# Antibody Fv designs against a calycin-like domain-containing protein

Target, a calycin-like domain-containing protein from Clostridia: MNKKAIIAVNSTVLNDEEDLISVVTPGDFCEIEDGFKVQYDETELSGMKGTKTTIIIRKDSFDLIREGTTETKMEFVKNKRTVSMYKTPYGVMDLEIDTIRLNIDVSEDGGSINTIYILEIGEQPALKTNLNIDIKVQ

Starting Fv (VH and VL, each numbered sequentially): VH: QVQLVQSGAEVKKPGASVKVSCKASGYTFINHFIHWVRQAPGQGLEWMGYIDPEFGYTKYNEKFKGKATMTSDTSASTAYMELSSLRSDDTAVYYCARRRGRSVGLAYWGQGTTVTVSS VL: DIVMTQSPSTLSASVGDRVTITCKASQSIGDKYAWYQQKPGKAPKLLISDGGTLQSGVPSRFSGSGSGTEFTLTISSLQPDDFATYFCQQTRKGTITFGQGTKLEIK

The two are predicted to dock like this:
Amino acid sequence: MNKKAIIAVNSTVLNDEEDLISVVTPGDFCEIEDGFKVQYDETELSGMKGTKTTIIIRKDSFDLIREGTTETKMEFVKNKRTVSMYKTPYGVMDLEIDTIRLNIDVSEDGGSINTIYILEIGEQPALKTNLNIDIKVQ
Amino acid sequence: QVQLVQSGAEVKKPGASVKVSCKASGYTFINHFIHWVRQAPGQGLEWMGYIDPEFGYTKYNEKFKGKATMTSDTSASTAYMELSSLRSDDTAVYYCARRRGRSVGLAYWGQGTTVTVSS
Amino acid sequence: DIVMTQSPSTLSASVGDRVTITCKASQSIGDKYAWYQQKPGKAPKLLISDGGTLQSGVPSRFSGSGSGTEFTLTISSLQPDDFATYFCQQTRKGTITFGQGTKLEIK
């Protein structure tokens, strides 16, 4: 059964105090066989207008899936390096994630995810990111 | 004023180990990675890796895996790089360095630590 | 691994000359590069970063340009203080690769 929820996403790139992204958006929250699913539409505030974001939440991992104008699947598994594809209009890049900290506290009434991870993509330095996702069921 | 101050020169015999220190000041130590760069006599620069002092996360250039071990002590605002099983070709100047913000370049450098390995 | 090739390895020039040092990457690197100056017995000094951004305190006679697989450092009018070794750098997936260096010598 889908519940209406307010999804708050706060992302800070550590080592750069000016790179804070904070988005609050309505979305859908439901229980699935092995966890929970969140779904919401991205806006111009996130720079991904035309993208639908799906978060698949398990006991000790979550996936952040984007489809539409941006296409990627980010897999977060505590203390594990994951590799996925990041599709752009100009090609496909490998996206590598090292999940350093992962705390998932989500129930049928909502909850929170906190993760600290290292992102490695393209011609970038390693980007340490603190990501908080809060799910408030309406 | 960001400063990185390294430990003094070391003379070692083959088979020994050495631990170089890099004391940081003028910024919040855990907010920035510390990179290590080596320069053999008359040679170019070689990136060895970095450490995230907040969590102890490290990334090594594959060439230096098993040779170098990077650690840190957050209470002392100090990064360390240990070289094991020293050989004569480990003779070099070793630098610690830090980026500025999101810039790709290493803006802040220690003065370098000369490690000499000789029989 | 990305291979960075600097040319020339040694460059002889006179005060007042315009000099250009080139780095080539084995794969396209966009505009995310850096240039360093190093004098004997001293740590490298960052001159240029992030697609040609001149670092604070670096004279305006230094400039960087280029994209794709090739980028350059130019000194528009060489001064006595500019005789040093120069290194290029690129970054990919959190790793750093340096060029082998160019020694700029007085003619």
């Amino acid at each position: 059964m889908n519940k209406k929820a307010i999804i708050a996403v706060n992302s800070t790139v550590l080592n750069d105090e000016e790179d804070l992204i904070s988005v609050v958006t309505p979305g859908d929250f439901c229980e699935i066989e092995d966890g929970f699913k969140v779904q919401y539409d991205e806006t111009e505030l996130s720079g991904m207008k035309g993208t639908k974001t799906t978060i698949i939440i398990r006991k000790d991992s979550f996936d952040l899936i984007r489809e539409g104008t941006t296409e990627t699947k980010m897999e977060f598994v505590k203390n594990k390096r994951t590799v996925s594809m990041y599709k752009t209009p100009y090609g496909v890049m490998d996206l590598e994630i090292d999940t350093i900290r992962l705390n998932i506290d989500v129930s049928e009434d909502g909850g929170s995810i906190n993760t600290i991870y290292i992102l490695e993509i393209g011609e970038q330095p390693a980007l340490k990111t603190n990501l908080n996702i809060d799910i408030k069921v309406q | 004023q960001v400063q990185l101050v390294q430990s003094g020169a070391e003379v070692k015999k083959p088979g020994a180990s050495v631990k170089v220190s890099c004391k940081a000041s003028g910024y919040t130590f855990i907010n920035h990675f510390i990179h290590w760069v080596r320069q053999a006599p008359g040679q170019g620069l070689e990136w060895m890796g970095y450490i995230d002092p907040e969590f102890g996360y490290t990334k090594y250039n594959e060439k230096f895996k098993g040779k170098a071990t990077m650690t840190s002590d957050t209470s002392a605002s100090t990064a360390y790089m240990e070289l094991s099983s020293l050989r004569s070709d480990d003779t070099a100047v070793y630098y610690c360095a830090r980026r500025r913000g999101r810039s790709v370049g290493l803006a802040y450098w220690g003065q370098g630590t000369t490690v000499t390995v000789s029989s | 691994d990305i291979v960075m090739t600097q040319s020339p390895s040694t460059l002889s020039a006179s005060v007042g000359d315009r000099v250009t040092i080139t780095c080539k990457a084995s794969q396209s690197i966009g505009d995310k590069y850096a240039w360093y100056q190093q004098k004997p017995g001293k740590a490298p000094k960052l001159l240029i970063s992030d697609g040609g951004t001149l670092q604070s305190g670096v004279p305006s006679r230094f400039s960087g340009s280029g994209s794709g697989t090739e980028f350059t450092l130019t000194i528009s009018s060489l001064q006595p203080d500019d005789f040093a070794t120069y290194f290029c750098q690129q970054t990919r997936k959190g790793t750093i690769t340096f060029g082998q260096g160019t020694k700029l010598e007085i003619k």

Every structure and effect reported here comes from computational prediction rather than measurement.

## VH Phe55→Gln + VH Arg102→Ser

The model predicted severely impaired binding for this pair and found no reliable pose. In the starting design, VH Phe55 lay against target Ile100, Arg101 and Ile116, while VH Arg102 formed salt bridges with target Asp16 and Asp19. Losing either the aromatic packing or the charge could have been responsible.

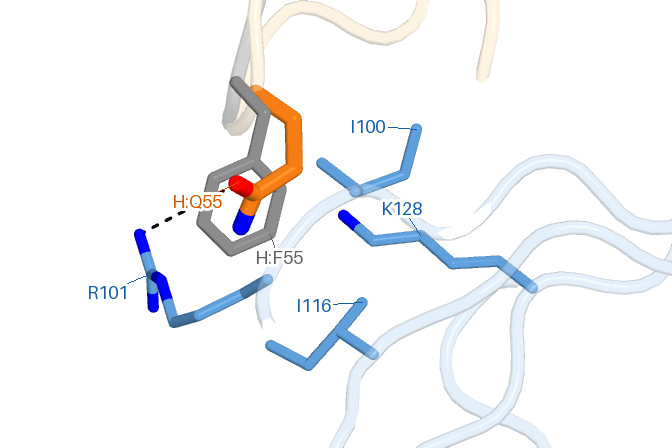
VH Phe55→Gln, with the old side chain gray, the new one orange, and target Ile100, Arg101, Ile116 and Lys128 blue. Each close-up shows one of several predicted models, with close polar atoms joined by dashes; a bond that most other predictions lack is treated as absent in the text.

## VH Asp52→Leu

As a result of this mutation, predicted affinity increased, making this the best design so far. Leucine gave up the aspartate's salt bridge to target Lys128 but still packed against it, perhaps suiting the lysine's hydrocarbon stem. Elsewhere, VH Arg99 gained a hydrogen bond to the backbone of target Ala126, and VL Arg92 lost its salt bridge to target Glu123.

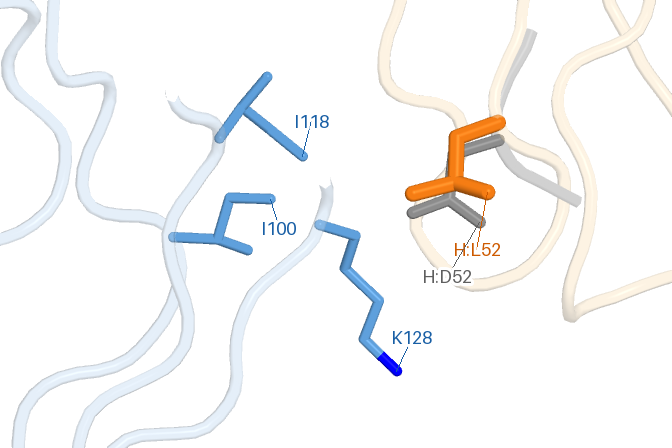
VH Asp52→Leu beside target Ile100, Ile118 and Lys128.

## VH Arg102→Asn

Modelled binding strength seemed about level with the best design so far, so arginine stayed. It had touched target Val13 and Asn15 and paired with Asp19, whereas asparagine hydrogen-bonded to target Asn15 and rested against Leu127. These new CDR-H3 contacts may have offset the lost salt bridge.

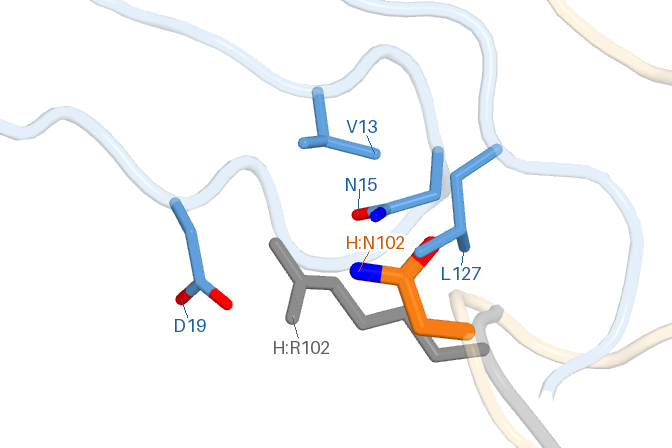
VH Arg102→Asn with target Val13, Asn15, Asp19 and Leu127.

## VH Tyr50→Asn + VL Gly94→Phe

Model output showed greatly impaired binding, with no dependable placement of the Fv. VH Tyr50 had hydrogen-bonded to target Glu120 and touched Ala126, and VL Gly94 had bonded backbone to backbone with target Gln124. Asparagine may have been too short, or phenylalanine too bulky.

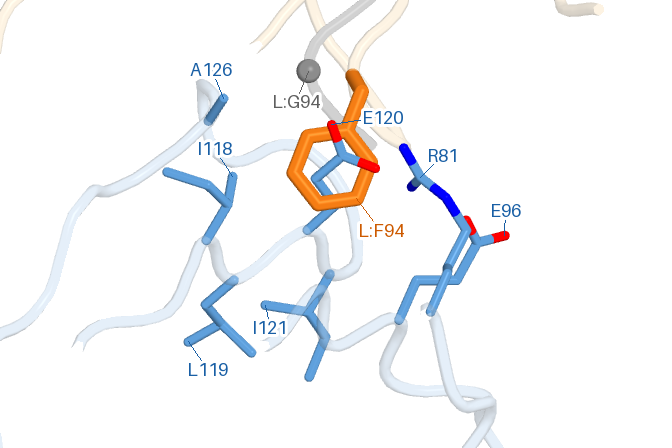
VL Gly94→Phe laid onto the earlier design's pose, near target Arg81, Glu96 and Glu120.

## VH Tyr50→Lys + VH Arg102→Tyr

With these mutations, predicted affinity fell sharply and the pose became uncertain. They removed the ring that reached target Glu120 and Ala126 and the charge that paired with target Asp19. Since VH position 102 had tolerated asparagine, losing VH Tyr50 was a plausible cause, though neither mutation was tried alone.

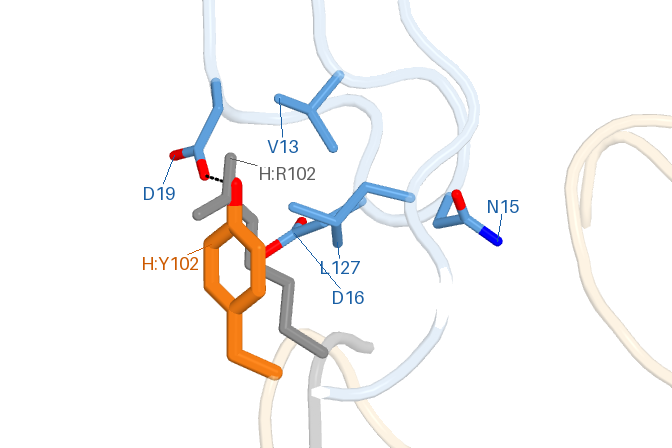
VH Arg102→Tyr near target Val13, Asn15 and Asp19.

## VH Asn31→Lys + VL Ile29→Arg

Computed binding strength was higher than for the best design so far, and both mutations were kept. The old residues had only grazed the target. VH Lys31 now packed against target Asn15, and the backbone of VL Arg29 hydrogen-bonded to target Glu123. Added positive charge may also have suited this acidic target, but the two contributions could not be separated.

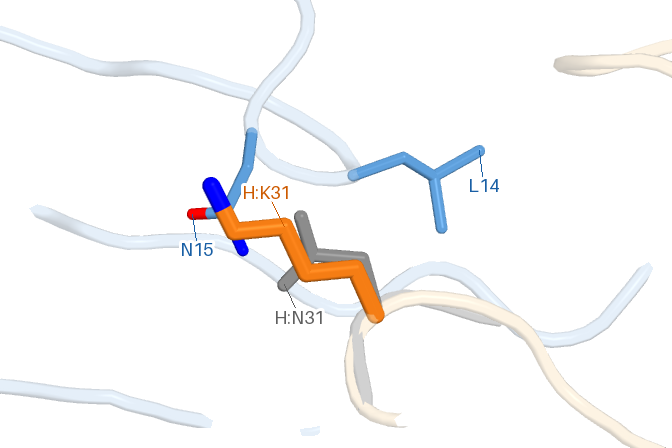
VH Asn31→Lys beside target Leu14 and Asn15.

## VH Phe33→Glu + VL Asp31→Arg

The model gave this design much weaker binding and could not settle on a pose. VH Phe33 had covered target Leu14 and Ala126, while VL Asp31 had scarcely reached target Glu123. A carboxylate probably suited that nonpolar patch poorly, although the arginine may have contributed.

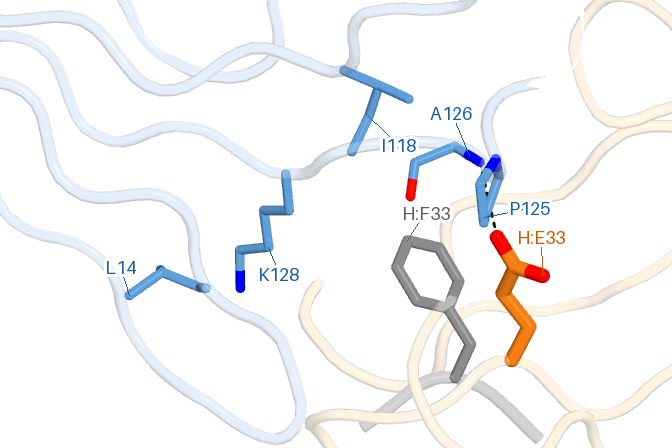
VH Phe33→Glu with target Leu14, Ile118 and Ala126.

## VH Glu54→Gln + VH Arg99→Tyr

As a result of this pair, predicted affinity decreased. At VH position 54, a salt bridge to target Lys128 became a hydrogen bond. VH Tyr99 still lay against target Pro125 but lacked the arginine's hydrogen bond to the target's Ala126 backbone. Either polar loss might explain the decline.

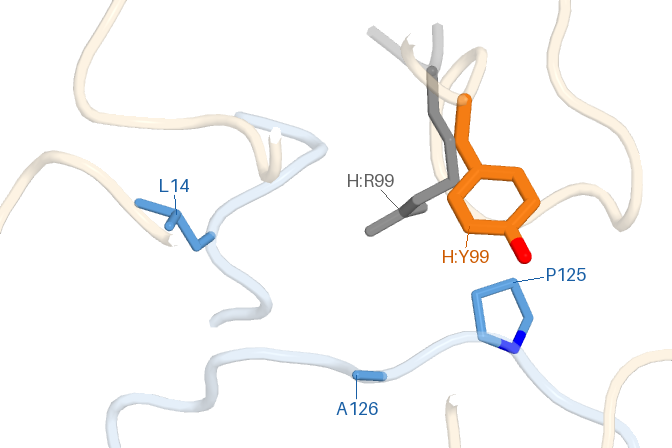
VH Arg99→Tyr beside target Leu14, Pro125 and Ala126.

## VH Tyr57→Leu + VL Asp31→Lys

Modelled binding seemed far weaker than for the best design so far, and no trustworthy pose emerged. VH Tyr57 had hydrogen-bonded to target Arg81 and Asp98 and packed against Asp98, Ile100 and Ile118. Leucine lacks both the ring and the hydroxyl, a likely cost, though the charge reversal near target Glu123 could also have mattered.

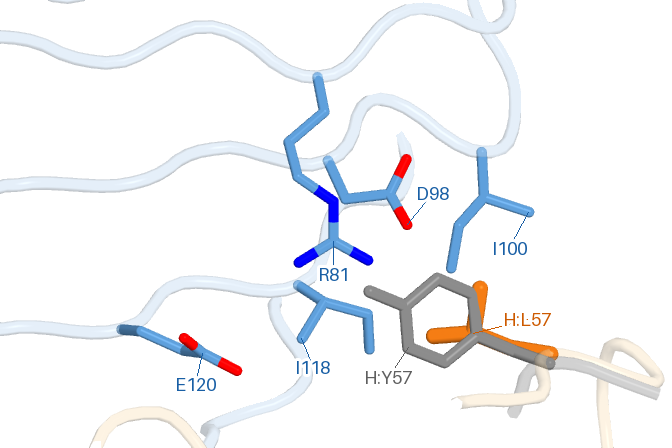
VH Tyr57→Leu with target Arg81, Asp98, Ile100 and Ile118.

## VH Tyr50→Trp + VH Arg102→Ala

The prediction was a large loss of binding, without a well-defined complex. Tryptophan is aromatic but bulkier than tyrosine, and it lacks the hydroxyl suited to target Glu120. Alanine removed the side chain that had reached target Val13 and Asp19. Either change could have done the damage.

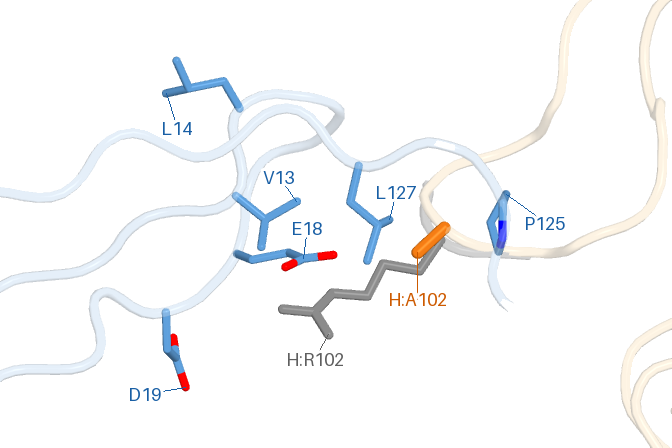
VH Arg102→Ala near target Val13, Asp19 and Leu127.

## VH Phe33→Asp

This mutation lowered predicted affinity. Phenylalanine had packed against target Leu14 and Ala126, whereas aspartate made no lasting contact. The hydrogen bonds from VH Tyr50 to target Glu120 and from VH Arg99 to target Ala126 also disappeared, suggesting that the ring helped position its neighbors.

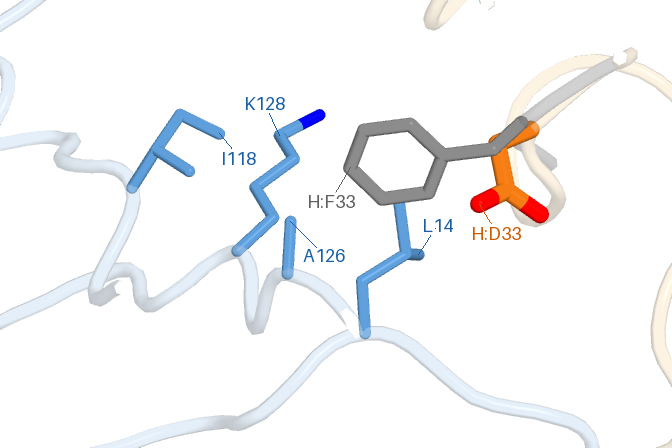
VH Phe33→Asp with target Leu14, Ile118, Ala126 and Lys128.

## VL Thr91→Asp + VL Gly94→Leu

Computed binding strength fell far below that of the best design so far, leaving the pose unresolved. VL Thr91 had skirted target residues Gly122 to Pro125, where Glu123 might repel an aspartate. Leucine, like phenylalanine earlier, may have crowded the close backbone approach of VL position 94 to target Gln124.

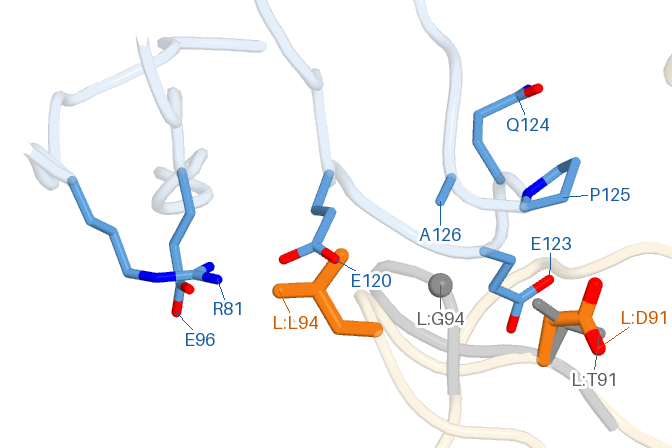
VL Thr91→Asp + VL Gly94→Leu laid onto the earlier design's pose, near target Glu120, Glu123, Gln124 and Pro125.

## VL Arg92→Tyr + VL Lys93→Leu

Model output showed improved binding, and both mutations were carried forward. VL Arg92 had only brushed the surface, but tyrosine packed against target Asp94 and Gly122 and hydrogen-bonded to that aspartate's side chain and backbone.

VL Leu93 gave up salt bridges to target Asp94 and Glu96, gained packing against Asp94 and Leu95, and kept the backbone bond to Gly122. VH Lys59 now paired with target Glu96. Together, the new contacts appeared to outweigh the lost charge pairs.

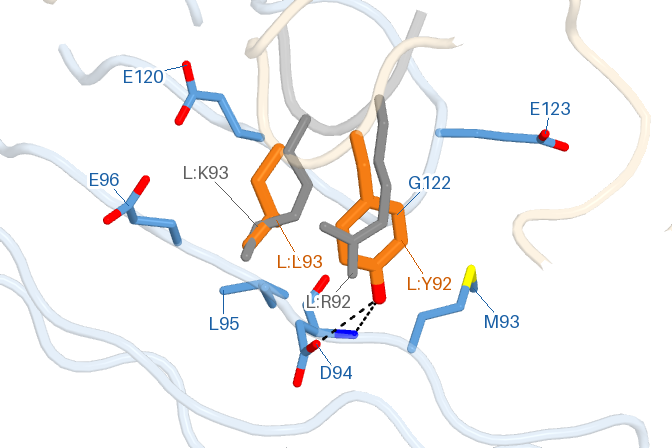
VL Arg92→Tyr + VL Lys93→Leu with target Asp94, Leu95, Glu96 and Gly122.

## VH Lys31→Val + VL Asp31→Glu

Predicted affinity roughly held after these mutations, and neither was kept. VH Lys31 by now made little contact, and valine settled against target Leu14. VL Glu31 retained the backbone hydrogen bond to target Glu123. Loss of the salt bridge between VH Lys59 and target Glu96 may have cancelled any gain.

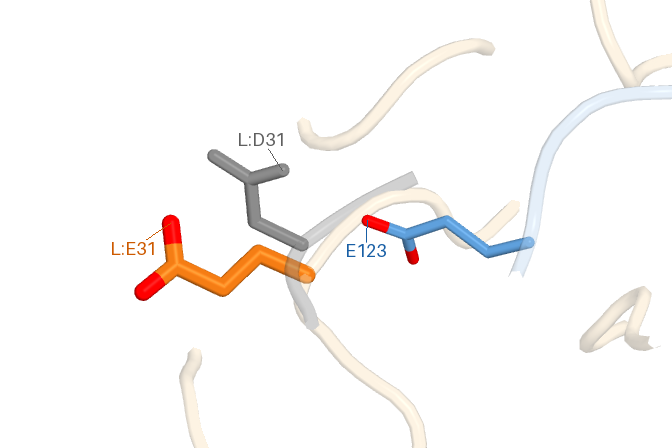
VL Asp31→Glu beside target Glu123.

## VL Gly30→Asn

Modelled binding seemed on a par with the best design so far, so glycine remained. Asparagine turned a marginal contact with target Glu123 into a hydrogen bond from its own backbone. However, VH His32 and VH Arg98 lost their hold on target Asp16, possibly balancing that gain.

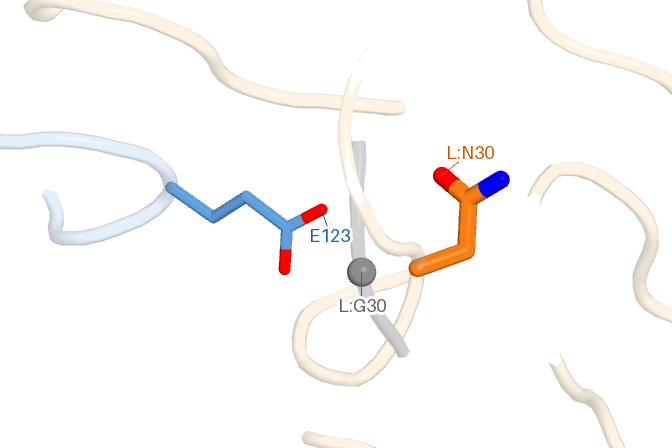
VL Gly30→Asn beside target Glu123.

## VL Asp31→Leu + VL Leu93→Phe

The model predicted greatly impaired binding. Local contacts did not explain it: both positions kept their backbone hydrogen bonds, and VL Phe93 covered much the same patch, trading target Ile121 for Glu96 and Gly122. Farther away, VH His32 lost target Asp16 and VH Phe33 lost target Leu127, hinting that the Fv had shifted.

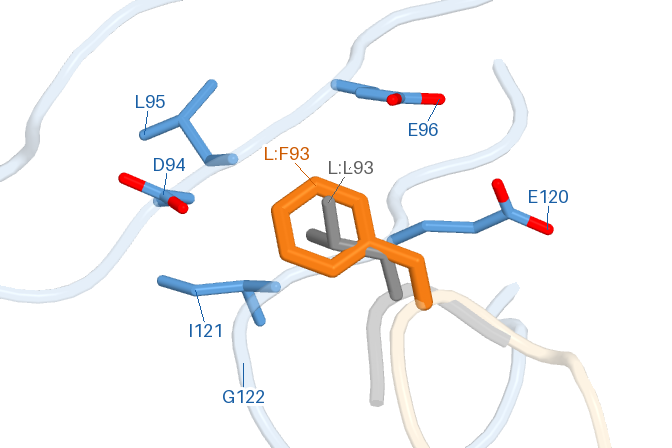
VL Leu93→Phe with target Asp94, Leu95, Glu96, Glu120, Ile121 and Gly122.

## VH Phe33→Pro + VH Tyr57→Ile

As a result of this pair, predicted affinity dropped steeply, and the Fv could not be placed reliably. Proline removed the ring lying on target Ala126 and Leu127 and may have distorted CDR-H1. Isoleucine had no hydroxyl to offer target Arg81 and Asp98.

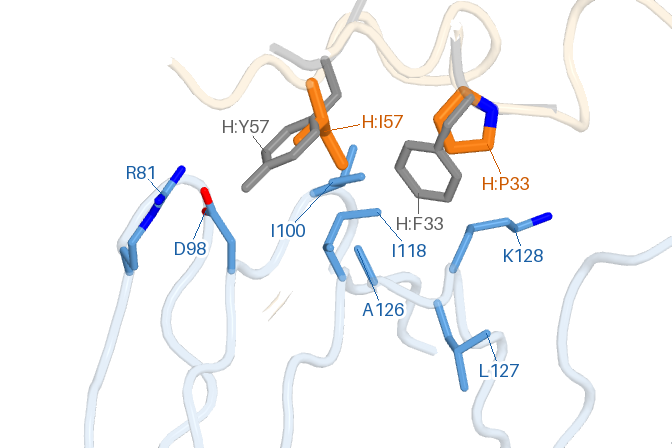
VH Phe33→Pro + VH Tyr57→Ile laid onto the earlier design's pose, near target Arg81, Asp98, Ala126 and Leu127.

## Final design

The best design overall carried VH Asn31→Lys + VH Asp52→Leu + VL Ile29→Arg + VL Arg92→Tyr + VL Lys93→Leu. Its predicted binding was far better than the starting design's, with a confidently modelled interface.

Final sequences: VH: QVQLVQSGAEVKKPGASVKVSCKASGYTFIKHFIHWVRQAPGQGLEWMGYILPEFGYTKYNEKFKGKATMTSDTSASTAYMELSSLRSDDTAVYYCARRRGRSVGLAYWGQGTTVTVSS VL: DIVMTQSPSTLSASVGDRVTITCKASQSRGDKYAWYQQKPGKAPKLLISDGGTLQSGVPSRFSGSGSGTEFTLTISSLQPDDFATYFCQQTYLGTITFGQGTKLEIK

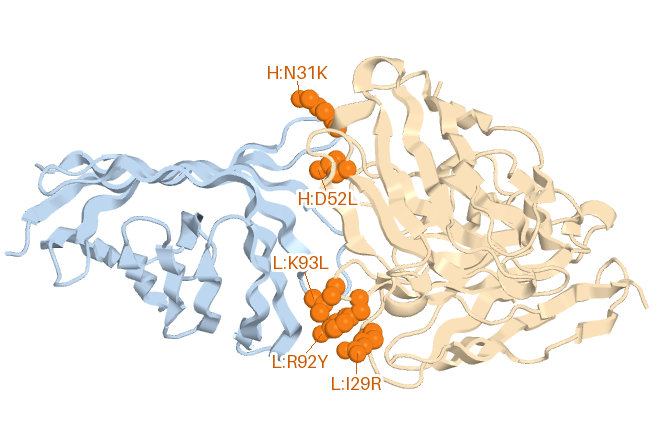
The whole final complex, with the target pale blue, the binder pale orange and side chains that differ from the start as orange spheres.

## What the predictions favored

The predictions favored keeping the aromatic residues VH Phe33, Tyr50, Phe55 and Tyr57 against the target's strands, with the tyrosines hydrogen-bonding to target Glu120, Arg81 and Asp98. Of these, only VH Phe33 was tested alone. Target Lys128 was best met by nonpolar VH Leu52 beside acidic VH Glu54. VH Lys59, Arg98 and Arg102 paired with target carboxylates, although asparagine served about as well at VH position 102, and VH Arg99 held target Pro125 and Ala126.

In VL, the favored pair was Tyr92 and Leu93, combining hydrogen bonds and packing around target Asp94, Leu95 and Gly122. CDR-L1 met target Glu123 largely through its backbone. At the rim, basic VH Lys31 and VL Arg29 helped when introduced together.

The predictions argued against an acid at VH position 33. Less certainly, since the evidence came from paired mutations, they disfavored replacing the other VH aromatics above, neutralizing VH Glu54 and Arg99, adding bulk at VL Gly94, and placing phenylalanine at VL position 93 or a non-acidic residue at VL position 31.